Scientist: The target is an Hpt domain-containing protein from Rhodobacterales: MMNEQMIPGIGRIRARFLEMLPDRLNELEDFFAEMQEDSLDMEALDQSQGILHKIAGTAGTLGLQELGDMARTCENNIVGLMKNGTPDLEQVFIDLGRFFAIAEEALEDWPVAQAKYA

The starting design is a 64-residue minibinder: PPSPEEEASEILPLIQEYIKKAGKGSKEAKKKRREERRKEREKGKGELSILRRLLILLAAVASQ

Predicted complex (target, then binder):
């Protein structure tokens, strides 16, 4: 299903996704940073889920499978928090950290990939 | 050297303390702090926030 990077259009769509990704990461960070005071800030959790859901649904088709998979894991953690609170916040934070690490790696690789095709 | 479990136990409280401070106050106060963070990000080229760095470190430790 994944197109090769030599196919026109898919690389451009991937580049636009990566261009917008820092804003999505900043929004996600903000919602997580603000969540703890109210115990379970359902609005922040819902908005976090929305960001993760879109990434999980699109990243794999752009060749960013690992990012999409980790976004799905983090989304599932958010759903659990909204249903029954936080039985294991440590795992939620670990998975979110993995998601950020994968995302930052993809952003670092993007300029190199662009140079390769320029 | 400390085990990954021991290192994680030192990092997690720092994350929780950061979130507690960042999430304090009314919705209006949180919104104001969010806007301040946005402006700080625009000034800081390529710098990750301390929260994001702590989360990434926690994940790296947990993977060992």
């Amino acid at each position: 299903m994944m197109n090769e990077q030599m196919i026109p259009g898919i690389g451009r769509i991937r580049a636009r996704f990566l261009e917008m990704l820092p804003d999505r990461l900043n929004e996600l960070e903000d919602f997580f940073a603000e969540m703890q005071e109210d115990s379970l800030d359902m609005e922040a959790l819902d908005q976090s889920q929305g960001i993760l859901h879109k990434i999980a649904g699109t990243a794999g088709t752009l060749g960013l499978q690992e990012l999409g998979d980790m976004a799905r894991t983090c989304e599932n953690n958010i759903v659990g928090l909204m249903k029954n609170g936080t039985p294991d916040l440590e795992q939620v934070f670990i998975d979110l950290g993995r998601f950020f690490a994968i995302a930052e790696e993809a952003l670092e690789d993007w300029p190199v990939a662009q140079a390769k095709y320029a | 050297p400390p085990s990954p479990e021991e290192e994680a136990s030192e990092i997690l409280p720092l994350i929780q303390e950061y979130i507690k401070k960042a999430g304090k106050g009314s919705k209006e106060a949180k919104k104001k702090r969010r806007e301040e963070r946005r402006k700080e990000r625009e000034k800081g080229k390529g710098e990750l926030s301390i929260l994001r760095r702590l989360l990434i470190l926690l994940a790296a430790v947990a993977s060992q």

Where do they meet?

Colleague: The binder's three helices cover a largely helical site. One part is hydrophobic: binder Leu12, Ile15, Ile19, Leu55 and Leu58 surround target Phe93, while binder Leu55 and Ile56 lie against target Phe100. The other is acidic: binder Arg34, Arg37, Arg41 and Arg52 form salt bridges across target Glu29, Asp30, Glu34 and Glu104. All structures and outcomes here are computed predictions, not laboratory measurements.

Scientist: What does Ile15→Val + Lys20→Leu + Ala22→Leu do to the binder?

Colleague: Predicted affinity is lower. The shorter Val15 no longer reaches target Phe93, and binder Leu12 loses that ring too. The new Leu20 settles against target Leu89 and Phe93, while Leu22 keeps alanine's contact with target Ala33. The added packing may not repay what is lost, though no single change can be blamed.

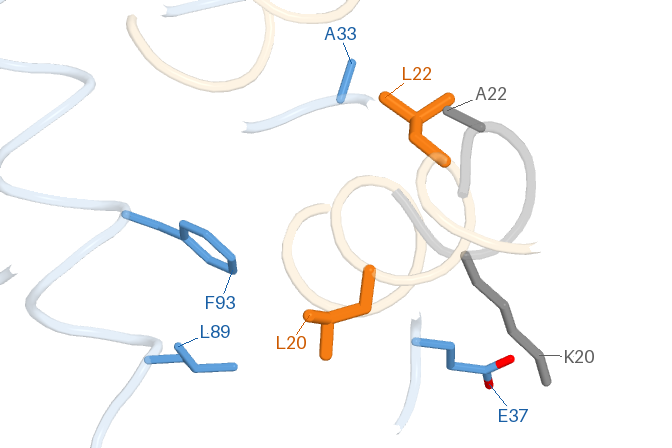
Lys20→Leu + Ala22→Leu near target Ala33, Leu89 and Phe93, with the old binder overlaid on the new pose; old side chains are gray, new ones orange and target residues blue. In every panel, a dashed line is a polar contact in that particular model; a bond that most other predictions lack is treated as absent in the text.

Scientist: And Arg41→Leu + Leu58→Val, again on the starting design?

Colleague: That is predicted to be very damaging. Leucine at 41 still touches target Asn26, but cannot reproduce arginine's hydrogen bond to it or the salt bridges to target Glu29 and Asp30. The smaller Val58 falls away from target Phe93 and Ile94. Either loss could matter.

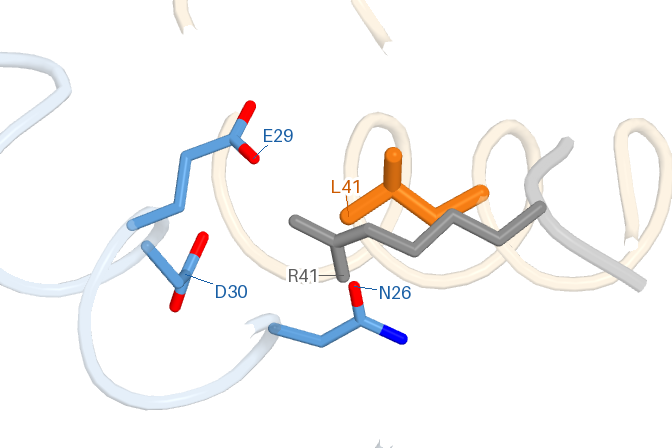
Arg41→Leu beside target Asn26, Glu29 and Asp30.

Scientist: What about Ala8→Leu + Ala22→Met?

Colleague: Predicted affinity is higher, and this variant becomes the current lead, on which further changes build. Binder Leu8 only grazes target Glu90, as alanine does. Binder Met22 brushes target Ala33 and Glu34, whereas alanine rests against Ala33. These contacts do not explain the gain.

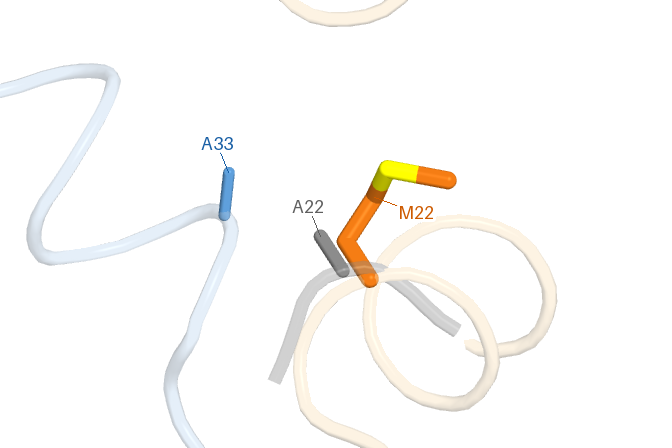
Ala22→Met next to target Ala33.

Scientist: How does Gly23→Tyr + Lys30→Leu fare?

Colleague: The predicted effect is strongly negative. Glycine's backbone hydrogen bond to target Gln36 gives way to tyrosine lying against target Ala33, Glu34 and Gln36. Binder position 30 hardly meets the target with either side chain. Meanwhile, binder Leu12 and Ile15 lose target Phe93, so the bulky ring may be shifting the first helix.

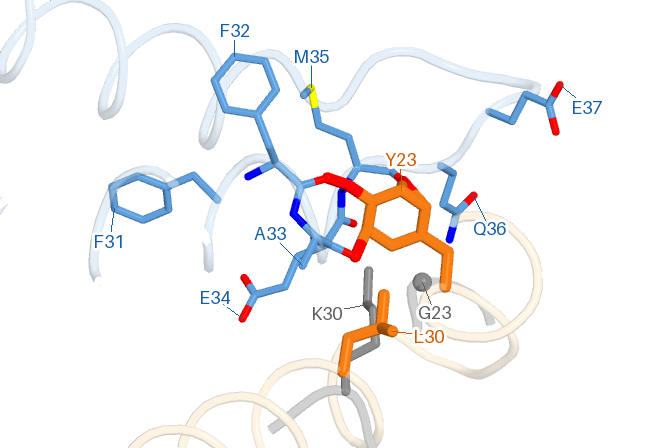
Gly23→Tyr + Lys30→Leu along the target stretch from Phe31 to Glu37.

Scientist: What happens with Arg41→His + Arg52→Met + Ala62→Arg?

Colleague: It is predicted to be highly deleterious. The binder cannot be placed reliably, so its new contacts are unknown. In the current lead, both arginines bond with target Asn26 and Glu29, and binder Ala62 sits against target Ile94. Removing positive charge from the acidic patch while adding it beside a hydrophobic residue is a plausible cause.

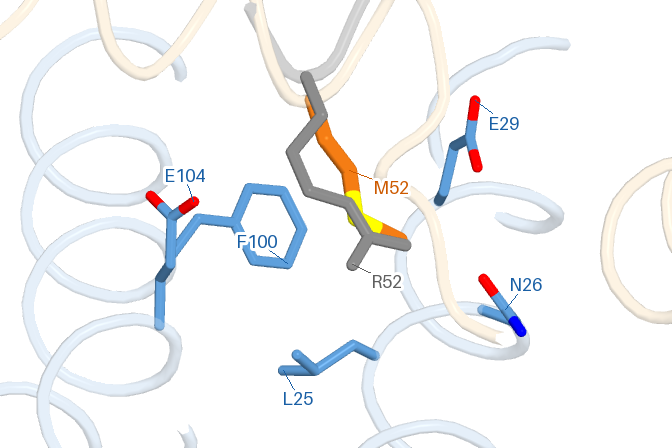
Arg52→Met with target Leu25, Asn26, Glu29, Phe100 and Glu104.

Scientist: And Gly23→Ala + Ser49→Ala + Ile56→Arg?

Colleague: Predicted affinity is much lower. Binder Ala23 trades a backbone hydrogen bond for packing against target Glu34 and Gln36, and binder Ala49 lacks the hydroxyl to bond with target Glu29. The new Arg56 retains isoleucine's contacts with target Phe100 and Ala101 and adds a salt bridge to target Glu104, but binder Leu48 loses that glutamate. An extra salt bridge does not guarantee a better design.

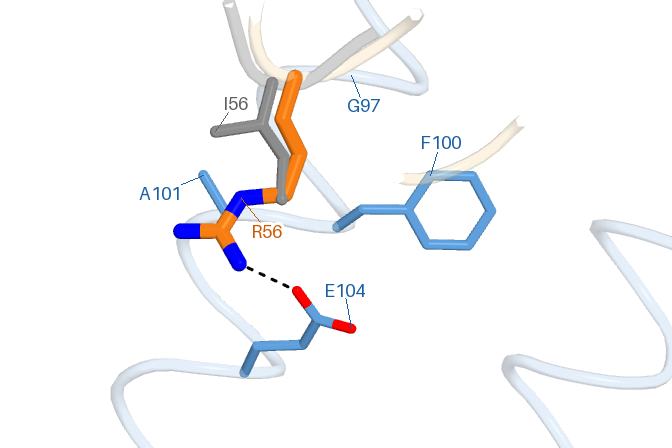
Ile56→Arg among target Gly97, Phe100, Ala101 and Glu104.

Scientist: What does Arg41→Lys + Arg52→Asn + Ser63→Tyr give?

Colleague: This variant is predicted to be very harmful. Lysine at 41 keeps target Asn26 and Glu29 but misses Asp30. Asparagine at 52, short and uncharged, gives up the salt bridges to target Glu29 and Glu104 and only skims target Phe100. Binder Tyr63 gains packing with target Ile94 and Arg98 and a hydrogen bond to target Asp95, apparently too little to compensate.

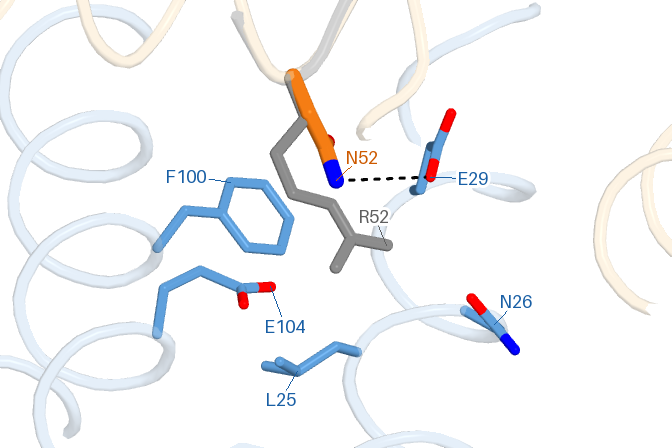
Arg52→Asn facing target Leu25, Asn26, Glu29, Phe100 and Glu104.

Scientist: How about Glu10→Ala + Gly23→Ala + Lys45→Glu?

Colleague: The combination is predicted to be beneficial and becomes the current lead. Binder positions 10 and 45 have no lasting target contact before or after. Alanine at 23 again exchanges the backbone hydrogen bond for packing against target Glu34 and Gln36, and binder Ile19 and Lys30 also settle against that glutamate. A methyl group may suit this loop, though the other changes could contribute. The earlier setback involving Ala23 therefore probably stems from its companion changes.

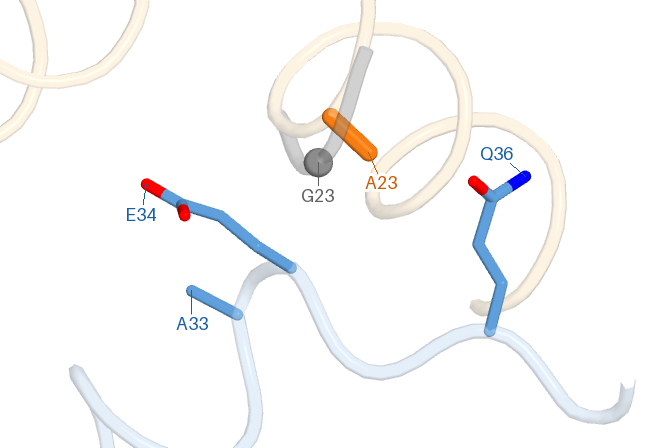
Gly23→Ala beside target Ala33, Glu34 and Gln36.

Scientist: From there, what does Ile19→Asn + Leu55→Phe do?

Colleague: Its predicted effect is negative. Binder Ile19 spans target Ala33, Glu34, Met35 and Phe93. Asparagine hydrogen-bonds to the backbone of target Phe32 and Met35 but loses Phe93. Phenylalanine at 55 keeps leucine's contacts with target Phe93 and Phe100 and adds Leu96. Lost hydrophobic cover at 19 or extra bulk at 55 could be responsible.

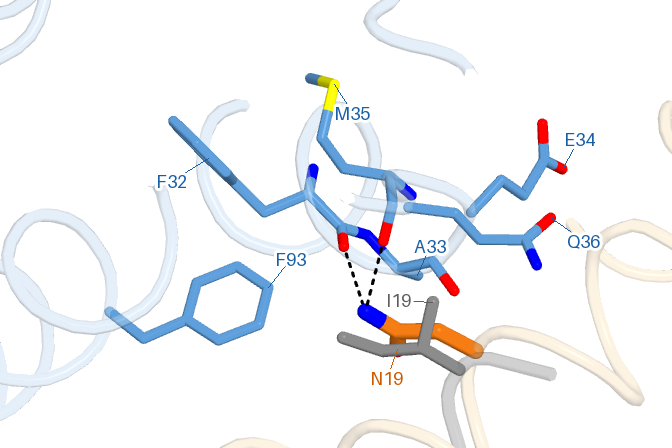
Ile19→Asn near target Phe32 through Gln36 and Phe93.

Scientist: And Gln16→Arg + Arg34→Lys?

Colleague: Predicted affinity is lower than the current lead's. Binder position 16 goes from no stable contact to a glancing one with target Glu90. Lysine at 34 leans on target Asp30 in place of arginine's salt bridge to target Glu34. The charge is the same, so arginine's reach and broad guanidinium group may be what that pairing needs.

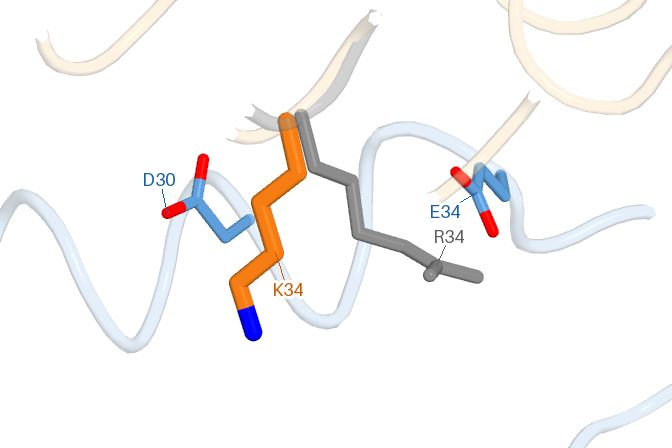
Arg34→Lys with target Asp30 and Glu34.

Scientist: What comes of Ser49→Ala + Leu55→Phe + Ile56→Arg?

Colleague: It is predicted to be severely damaging, and no dependable bound arrangement emerges. The changes remove the serine that bonds to target Glu29 and replace both aliphatic side chains at 55 and 56, which cover target Phe100. The changes at 49 and 56 also occur together in an earlier large loss, which casts suspicion on the pair without separating them.

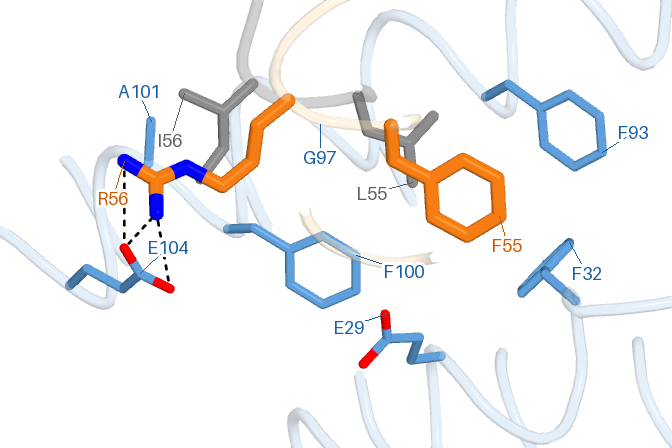
Leu55→Phe + Ile56→Arg near target Phe93, Phe100, Ala101 and Glu104.

Scientist: What about Arg34→Lys + Leu55→Phe?

Colleague: Predicted affinity is far lower. Lysine again swaps the salt bridge with target Glu34 for contact with Asp30, although binder Arg33 now pairs with that glutamate. Phenylalanine again adds target Leu96. The contacts alone do not account for so large a drop.

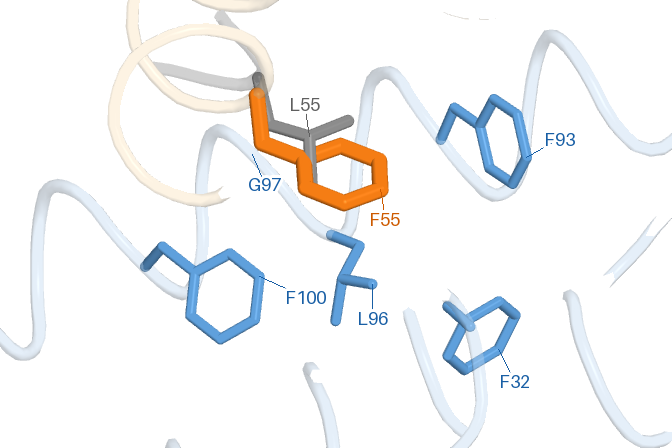
Leu55→Phe among target Phe32, Phe93, Leu96, Gly97 and Phe100.

Scientist: And Ile19→Asn + Met22→Ala + Leu55→Phe?

Colleague: Together they are predicted to be strongly deleterious. Binder Asn19 again trades target Phe93 for polar bonds to the loop, and binder Phe55 adds target Leu96. Only Met22→Ala distinguishes this from the less harmful Ile19→Asn + Leu55→Phe, so methionine seems useful, at least in that background. Why is unclear, since alanine rests against target Glu34 while methionine merely brushes it.

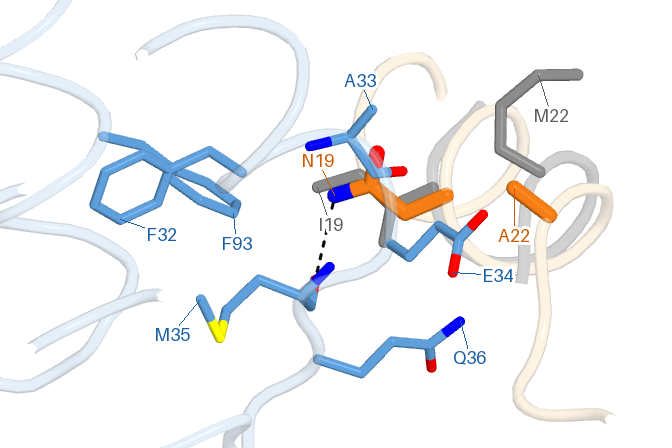
Ile19→Asn + Met22→Ala alongside target Phe32 through Gln36 and Phe93.

Scientist: How does Glu5→Ala + Gln16→Arg compare?

Colleague: It is predicted to be neutral, so the current lead stays. Binder position 5 has no steady partner either way, and the new Arg16 gains a salt bridge to target Glu37 without evident benefit. Its tolerance here suggests that Arg34→Lys is the costly half of their earlier pairing.

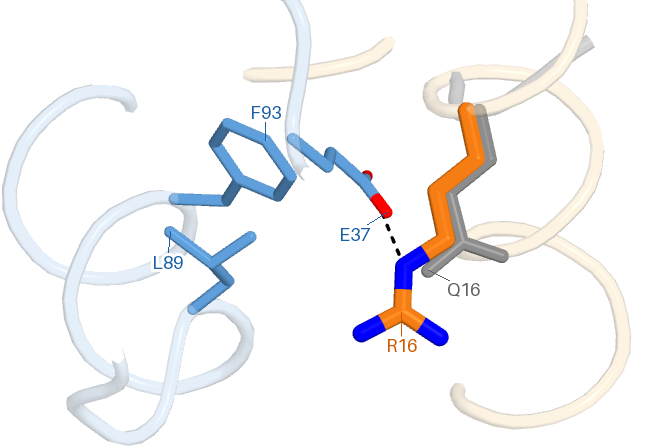
Gln16→Arg near target Glu37, Leu89 and Phe93.

Scientist: What happens with Leu8→Lys + Ala23→Gly + Arg34→Lys?

Colleague: The predicted effect is negative, and large. Binder Lys8 turns a faint contact with target Glu90 into a salt bridge. Glycine at 23 recovers the backbone hydrogen bond to target Gln36 but surrenders alanine's packing, and binder positions 19 and 34 also lose target Glu34. A looser hold on that loop may outweigh the new bonds.

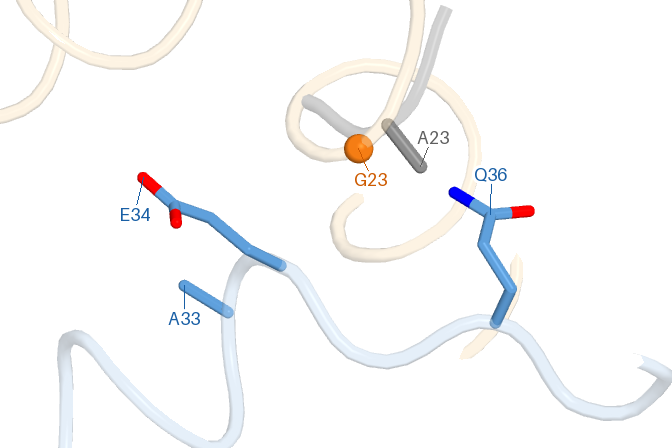
Ala23→Gly next to target Ala33, Glu34 and Gln36.

Scientist: And Ile19→Phe + Leu55→Ser + Ala62→Gln?

Colleague: That is predicted to be very harmful, with a placement too uncertain to read contacts from. Phenylalanine may crowd the space isoleucine fills between the target's loop and Phe93. Serine and glutamine put polar groups where leucine meets target Phe93 and Phe100 and alanine meets target Ile94. Any of these could disrupt the hydrophobic patch.

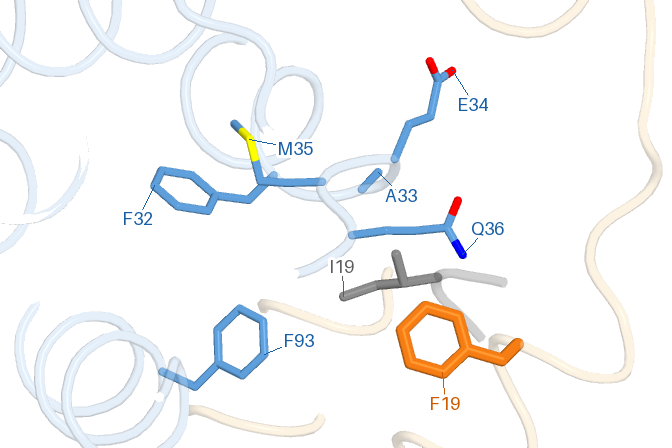
Ile19→Phe near target Phe32 through Gln36 and Phe93, with the variant overlaid on the earlier design's pose.

Scientist: Which design is best overall?

Colleague: The one carrying Ala8→Leu + Glu10→Ala + Ala22→Met + Gly23→Ala + Lys45→Glu. Its predicted affinity is higher than the starting design's, and its interface is confidently modelled. Its sequence is: PPSPEEELSAILPLIQEYIKKMAKGSKEAKKKRREERRKEREKGEGELSILRRLLILLAAVASQ

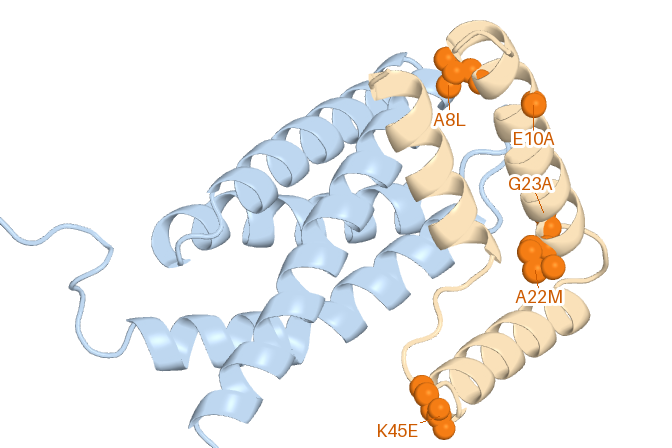
The whole final complex, with the target pale blue, the binder pale orange and side chains that differ from the start as orange spheres.

Scientist: So what does this target want from a binder?

Colleague: Because the changes come in groups, individual preferences are inferences. The predictions favor arginines at binder positions 34, 37, 41 and 52, facing target Glu29, Asp30, Glu34 and Glu104, supported by a hydrogen bond from binder Ser49. They favor aliphatic side chains, binder Ile15, Ile19, Leu55, Ile56, Leu58 and Ala62, over target Phe93, Ile94 and Phe100. Beside the target's Glu34 to Gln36 loop, they favor methionine at binder position 22 and a small alanine at 23.

They argue against replacing the arginines at 34, 41 or 52, even with lysine at the first two, against shortening the hydrophobic side chains or making them polar, and against aromatic rings at 19, 23 or 55. New contacts at the rim are not predicted to make up for weakening either the acidic or the hydrophobic part of the interface.